The binder covers a largely helical surface of tubulin-specific chaperone A, where exposed aliphatic and aromatic side chains lie among many charged ones. The surface is built from several stretches of the chain, including one near the amino terminus that is rich in basic residues.

Target sequence: MAPTQLDIKVKALKRLTKEEGYYQQELKDQEAHVAKLKEDKSVDPYDLKKQEEVLDDTKRLLPTLYEKIREFKEDLEQFLKTYQGTEDVSDARSAITSAQELLDSK

Starting antibody Fv: VH: QVQLVQSGAEVKKPGASVKVSCKAFGSTSTHVTMHWVRQAPGQGLEWVGWIKMRNGNTNYAQKFQGRVTMTRDTSISTAYMELSRLRSDDTAVYYCARNDVFINAFDIWGQGTMVTVSS VL: DIQMTQSPSSVSASVGDRVTIACRASESIVKELNWYQQRPGKAPQLLIYAASNRQSGVPSRFSGSGSGTDFTLTINSLQPEDFATYYCQQYLNDVYTFGGGTKLEIK

Here is the predicted structure of the unmutated complex.
Amino acid sequence: MAPTQLDIKVKALKRLTKEEGYYQQELKDQEAHVAKLKEDKSVDPYDLKKQEEVLDDTKRLLPTLYEKIREFKEDLEQFLKTYQGTEDVSDARSAITSAQELLDSK
Amino acid sequence: QVQLVQSGAEVKKPGASVKVSCKAFGSTSTHVTMHWVRQAPGQGLEWVGWIKMRNGNTNYAQKFQGRVTMTRDTSISTAYMELSRLRSDDTAVYYCARNDVFINAFDIWGQGTMVTVSS
Amino acid sequence: DIQMTQSPSSVSASVGDRVTIACRASESIVKELNWYQQRPGKAPQLLIYAASNRQSGVPSRFSGSGSGTDFTLTINSLQPEDFATYYCQQYLNDVYTFGGGTKLEIK
């Protein structure tokens, strides 16, 4: 059964929201790793610097992801304003709520 | 200055497998996703799939599910694509391309690897 | 999968002309669309990302526009090096689909 435009938009927003959780966990793991390396006097300063760059890359990604979440949330909201089909929109409303809560918490 | 260098041309018989490599040179972000795209002679571009270099997660185009396997070796910054049960319509140039996660676009491409499948 | 329809499939034009290439998605892809240029015998190169942003080093005569389902690549004042094949690409939901290509030929 081919996905509807509603299904595609809901899936897109849910995927972005799930991806945010993935990057938050990655950030947490990288912060712990960098902290551990800073305690280890035998660590090559170049290796520490590389891991700090990895952490910085992850930090810089998050604002871009939040902007995408906002754009996709707004796109789905606009789609629902004019939606006159018969599909259940409860998943769409739930995805919008979850995305908004995420955007508000940052 | 990032560069992707692919393995050399391959000639294969129908039913065989081919494994193409793509090595990255230069500084790269840890959030690199490596894509594979093919182009049959005189035809357009066709996405095969991607692999995330950090964790090895993959996503394949539906057409290639069950025949393609993408792997990587982070110690040598190399991605691999293996296509099995080759047939003549798999003859194509196979490109690897880096997806820049910040812009979500293929900003660096390999030079391509010609794979010819003939009896 | 989201299908991308590119038009025209080929176009003849002269140096100095303005050319417009269209790309239509079967479903809304918001702005998740890229444009690539491929010169004969070469790998593709990124021109435009996220519908309208020029990649570093791309001349200002290239511009992209559109959102939703309808997208356009415009090349103002064609140069000899612009005769190539152009592809659009959508990337919604981590699935990537190219348009069929538009071959731009010298008249």

All structures and binding effects described here are computed, and none has been measured. Residues are numbered sequentially along each chain, without an antibody numbering scheme, and binder residues are marked VH or VL. Each candidate is compared with the parent sequence, meaning the best design up to that point.

## Candidate 1

With histidine in place of VH Asn55, arginine in place of VH Phe102 and isoleucine in place of VL Glu32, the design ranks lower than the start. Neither Fv can be placed reliably on the target, so the loss cannot be traced to any one contact or replacement.

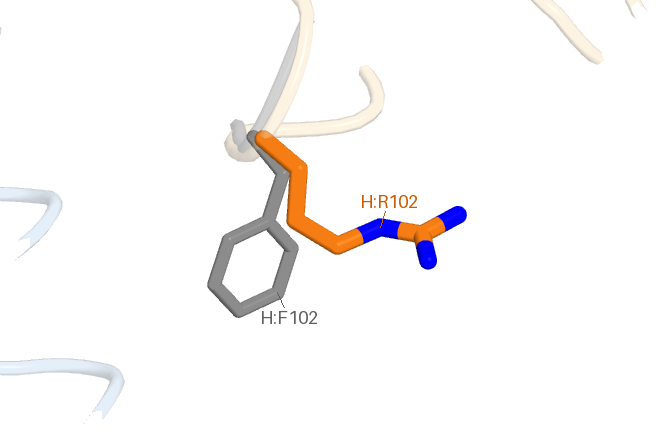
Arginine in place of VH Phe102, with the parent laid onto the new pose; close-ups show the old side chain in gray, the new in orange and target residues in blue, though none is near enough to draw here. These views use one predicted model apiece and draw its polar contacts as dashes; some don't hold up in repeat predictions, and the text doesn't count them.

## Candidate 2

Aspartate in place of VH Arg54 is expected to hurt. It exchanges a long, positive side chain in CDR-H2 for a short, negative one. An acidic partner on the target would account for the result, but both poses are too uncertain to show one.

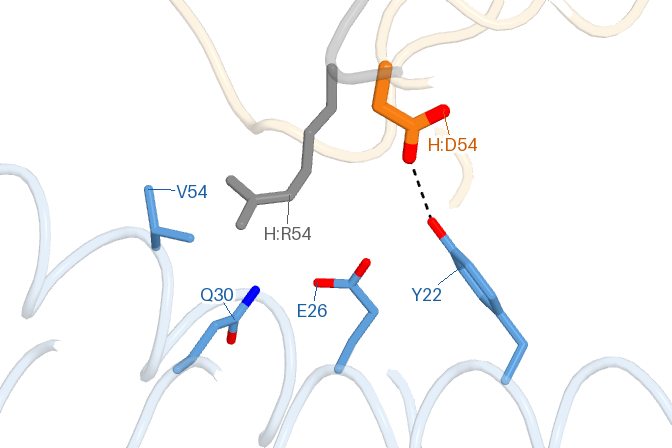
Aspartate in place of VH Arg54, with target Tyr22, Glu26, Gln30 and Val54.

## Candidate 3

Predicted affinity is lower with tyrosine in place of VL Ser28. This CDR-L1 position keeps a hydroxyl but gains a bulky ring. Without a dependable pose, a poor fit for the ring remains conjecture.

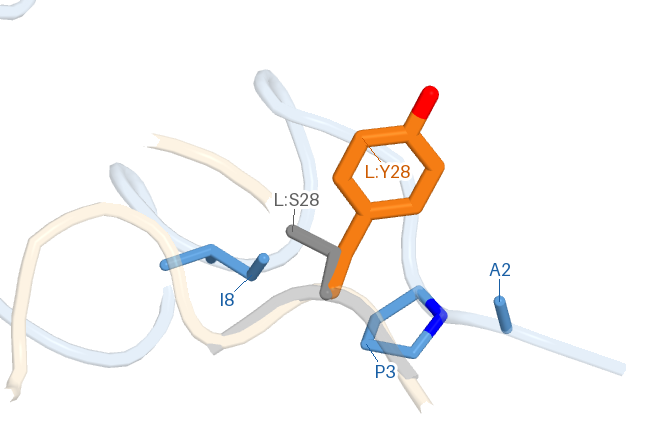
Tyrosine in place of VL Ser28, with the parent laid onto the new pose and target Ala2, Pro3 and Ile8 drawn.

## Candidate 4

The combination of alanine in place of VL Lys31, tyrosine in place of VL Asn93 and glutamate in place of VL Asp94 underperforms in silico. CDR-L1 loses a positive charge while two CDR-L3 side chains grow. The binding mode stays unresolved, and the three effects cannot be separated.

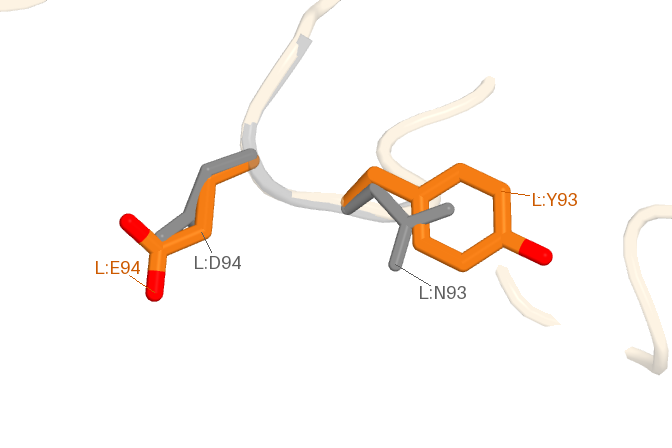
Tyrosine in place of VL Asn93 and glutamate in place of VL Asp94, with the parent laid onto the new pose.

## Candidate 5

Tyrosine in place of VH Ser29 leaves the ranking about level. This CDR-H1 position appears to tolerate a large ring without profiting from it, although no trustworthy contacts are available to say why. The starting design remains the parent sequence.

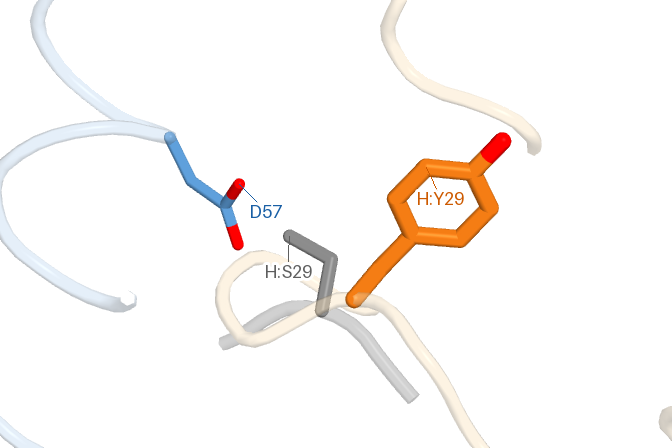
Tyrosine in place of VH Ser29, with target Asp57.

## Candidate 6

The Fv is predicted to bind worse with glutamine in place of VL Asn93. The amide is retained but reaches one methylene farther out of CDR-L3. Extra length may be unwelcome here, an inference that the uncertain poses cannot confirm.

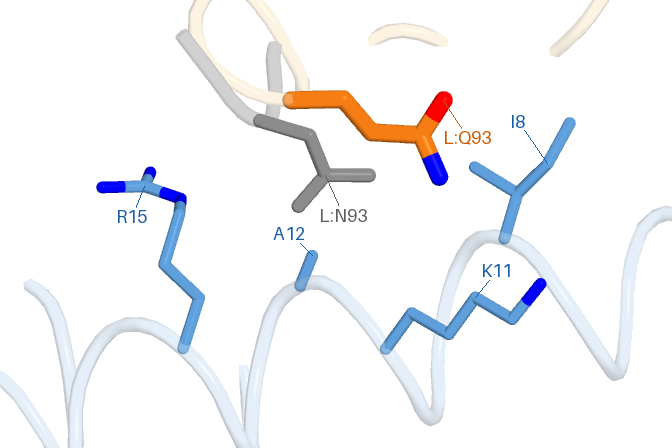
Glutamine in place of VL Asn93, with target Ile8, Lys11, Ala12 and Arg15.

## Candidate 7

Isoleucine in place of VL Val30 ranks higher. The modelled complex now settles into a defined pose, with this CDR-L1 side chain resting against target Glu71, Phe72 and Asp75. Isoleucine keeps the branching of valine and adds one carbon, which probably lets it cover more of the phenyl ring and the nonpolar stems of the two acids. The replacement joins the parent sequence.

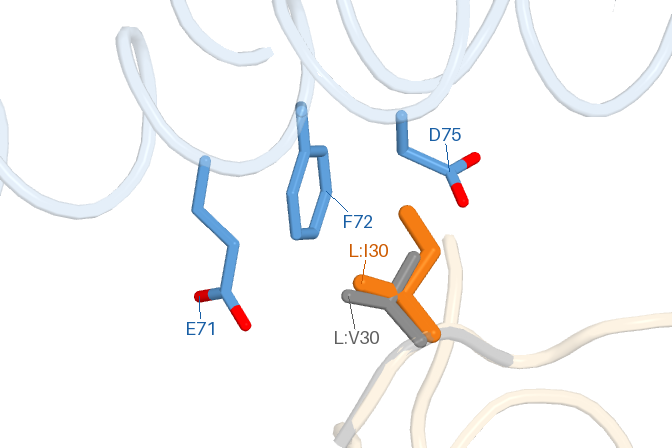
Isoleucine in place of VL Val30, with target Glu71, Phe72 and Asp75.

## Candidate 8

With tryptophan in place of VL Asn93, predicted affinity is far lower. In the parent sequence, the asparagine lies against target Lys11 and Ala12 and forms a hydrogen bond with target Arg15. With tryptophan, the Fv no longer has a reliable placement. The indole is plausibly too large for this spot, in keeping with the loss seen for glutamine.

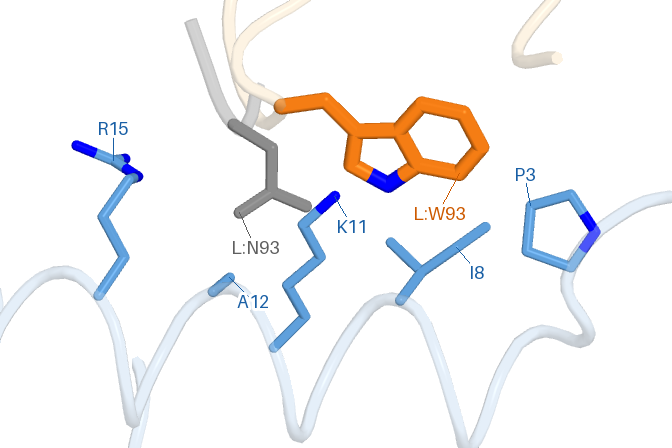
Tryptophan in place of VL Asn93, with target Pro3, Ile8, Lys11, Ala12 and Arg15.

## Candidate 9

Glutamate in place of VL Asp94 leaves predicted affinity essentially unchanged. The aspartate forms a salt bridge with target Arg15, whereas the longer glutamate simply leans on that arginine and brings its charge near target Glu19. Elsewhere, VH His31 loses contact with target Tyr23. These changes look unfavorable, so the contacts do not explain the neutral result. The aspartate is retained.

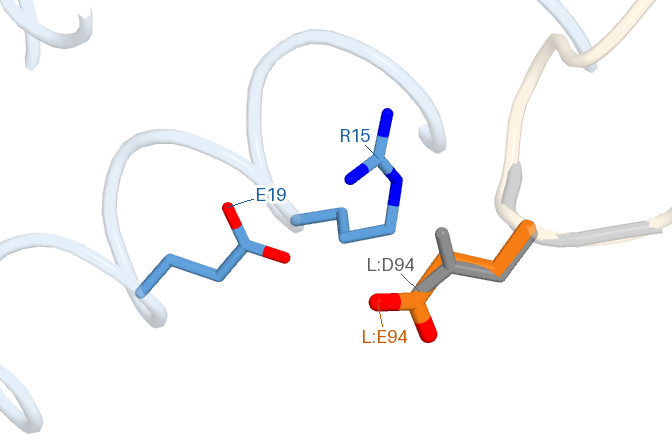
Glutamate in place of VL Asp94, with target Arg15 and Glu19.

## Candidate 10

Lysine in place of VH Ser29 is expected to help. Both side chains only graze target Asp57, and no new contact accounts for the gain. Longer-range attraction between the amine and that carboxylate is one possibility. The lysine is carried forward.

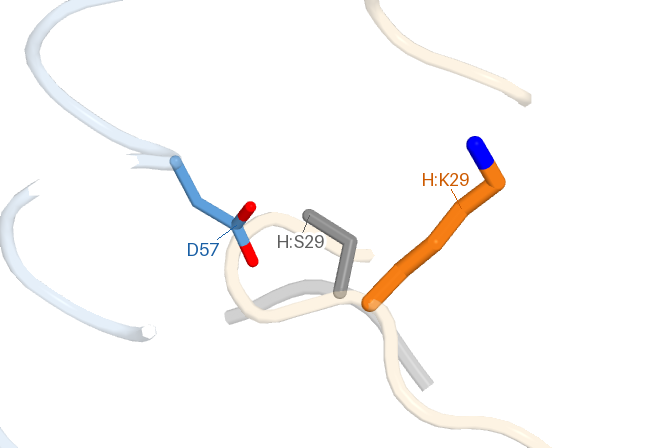
Lysine in place of VH Ser29, with target Asp57.

## Candidate 11

Leucine in place of each of VH Arg54, VH Phe102 and VL Ser28 gives a design that ranks far lower. In the parent sequence, VH Arg54 forms a salt bridge with target Glu26, and VH Phe102 in CDR-H3 lies on target Arg60 and Leu61. VL Ser28 makes a backbone hydrogen bond to target Gln5 and also hydrogen-bonds to target Lys9.

Leucine offers no charge, ring or hydroxyl, and the new pose is indeterminate. No single replacement can be blamed, although the salt bridge suggests why aspartate in place of VH Arg54 also ranks lower.

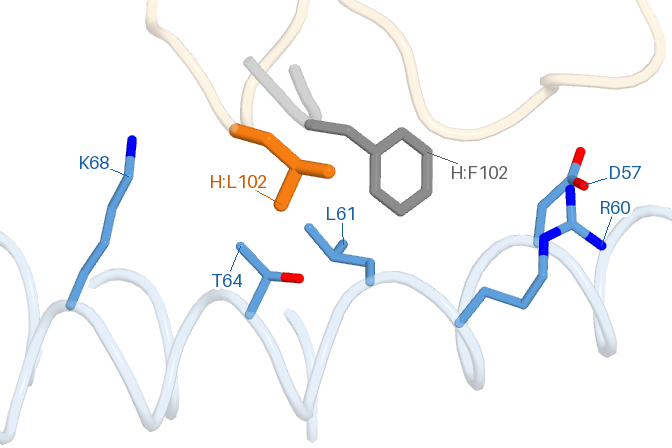
Leucine in place of VH Phe102, with target Asp57, Arg60, Leu61, Thr64 and Lys68.

## Candidate 12

A design with isoleucine in place of VH Thr33, lysine in place of VH Asn55 and valine in place of VL Ile30 is predicted to bind worse. VH position 33 in CDR-H1 has no lasting target contact with either side chain. VH Lys55 lies against target Tyr22, which the asparagine only brushes, and gains a salt bridge to target Glu26.

VL Val30, however, reaches only target Phe72, giving up Glu71 and Asp75. VL Ser28 loses its backbone hydrogen bond to target Gln5, and VL Leu92 leaves target Ala12, though VL Glu32 does move away from the like charge of target Glu71. Given candidate 7, the valine is a likely contributor, but it is not isolated here.

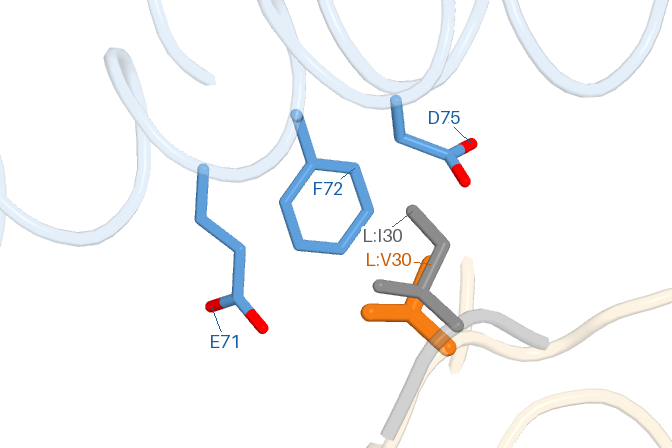
Valine in place of VL Ile30, with target Glu71, Phe72 and Asp75.

## Candidate 13

Aspartate in place of VL Asn93 outperforms the parent sequence in silico by a wide margin and is adopted. In this parent, the asparagine touches target Lys11 and Ala12 and hydrogen-bonds to the backbone of the latter. The aspartate has no persistent target contact at all. Around it, VL Ile2 meets target Ile8 and VL Leu92 gains a backbone hydrogen bond to target Arg15, while VL Asp94 loses its salt bridge to that arginine.

The benefit therefore seems indirect. Aspartate adds negative charge near a basic helix without adding bulk, and may let the loop settle differently.

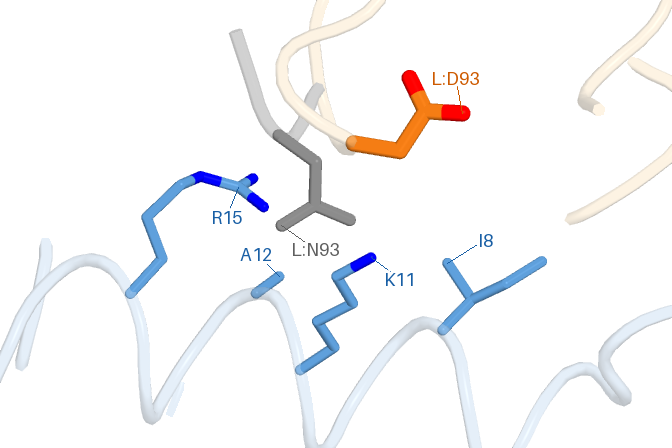
Aspartate in place of VL Asn93, with target Ile8, Lys11, Ala12 and Arg15.

## Candidate 14

With serine in place of VH Lys29, aspartate in place of VH Val32 and glutamine in place of VL Ser28, predicted affinity is higher, and all three are kept. In CDR-H1, VH position 29 still only skims target Asp57, and VH position 32 makes no stable contact before or after.

VL Ser28 has only glancing contact with target Gln5 and Lys9 in this parent. The longer glutamine lies along both, making a backbone hydrogen bond to the first and a hydrogen bond to the second. VH Lys52 also gains a hydrogen bond to target Tyr23. Glutamine offers the most visible explanation, but its share of the gain is unknown.

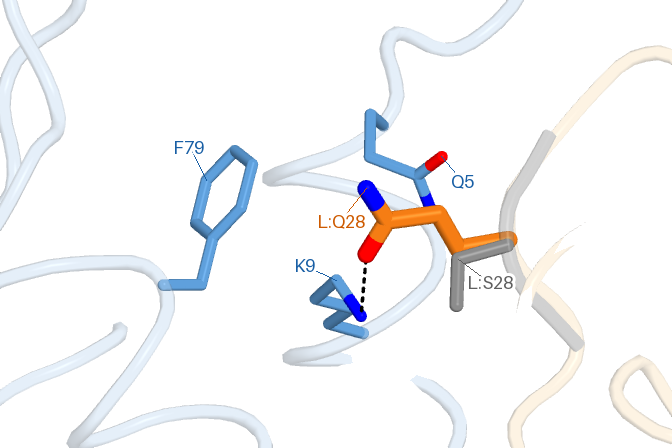
Glutamine in place of VL Ser28, with target Gln5, Lys9 and Phe79.

## Candidate 15

Threonine in place of VL Asp94 ranks far lower. The aspartate sits against target Arg15, which the neutral, branched threonine scarcely reaches. VL Asp93 picks up a salt bridge to that arginine, but VH Thr30 loses its packing against target Asp57, VL Ile2 leaves target Ile8, and VL Gln28 loses its backbone hydrogen bond to target Gln5. Since glutamate is tolerated in an earlier parent, a negative charge here may help to hold the whole Fv in position.

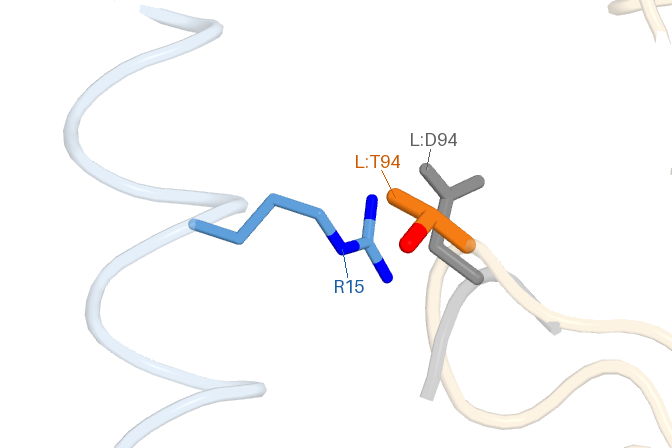
Threonine in place of VL Asp94, with target Arg15.

## The highest-ranked design

Candidate 14 is the best of the series, ranking far higher than the start and having a confidently predicted interface. It differs from the start by aspartate in place of VH Val32, glutamine in place of VL Ser28, isoleucine in place of VL Val30 and aspartate in place of VL Asn93.

Final sequence: VH: QVQLVQSGAEVKKPGASVKVSCKAFGSTSTHDTMHWVRQAPGQGLEWVGWIKMRNGNTNYAQKFQGRVTMTRDTSISTAYMELSRLRSDDTAVYYCARNDVFINAFDIWGQGTMVTVSS VL: DIQMTQSPSSVSASVGDRVTIACRASEQIIKELNWYQQRPGKAPQLLIYAASNRQSGVPSRFSGSGSGTDFTLTINSLQPEDFATYYCQQYLDDVYTFGGGTKLEIK

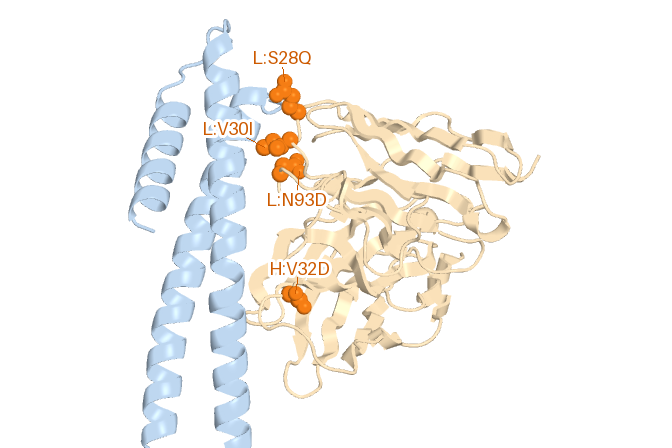
The whole final complex, with the target in pale blue, the binder in pale orange and side chains that differ from the start as orange spheres.

## What the predictions favor

On the VL side, the predictions favor hydrophobic cover for target Phe72, supplied by VL Ile30 and VL Leu92, with isoleucine preferred to valine at the first. Along the basic amino-terminal helix they favor polar and acidic residues: aspartate at VL 93, an acid at VL 94 beside target Arg15 and, less certainly, glutamine at VL 28 against target Gln5 and Lys9.

On the VH side, the modelled interface pairs the positive VH Arg54 with target Glu26, and surrounds target Leu61 with VH His31, VH Val101 and VH Phe102. The polar VH Thr30, VH Lys52 and VH Asn55 hydrogen-bond to target Asp57, Tyr23 and Tyr22, respectively. Most of these roles rest on the predicted structure alone.

The predictions disfavor side chains larger than asparagine at VL 93, threonine at VL 94, tyrosine at VL 28 and charge reversal at VH 54. Both candidates lacking VH Phe102 also rank lower, though each carries other replacements. A new salt bridge does not by itself raise predicted affinity, and is best judged together with the contacts lost elsewhere.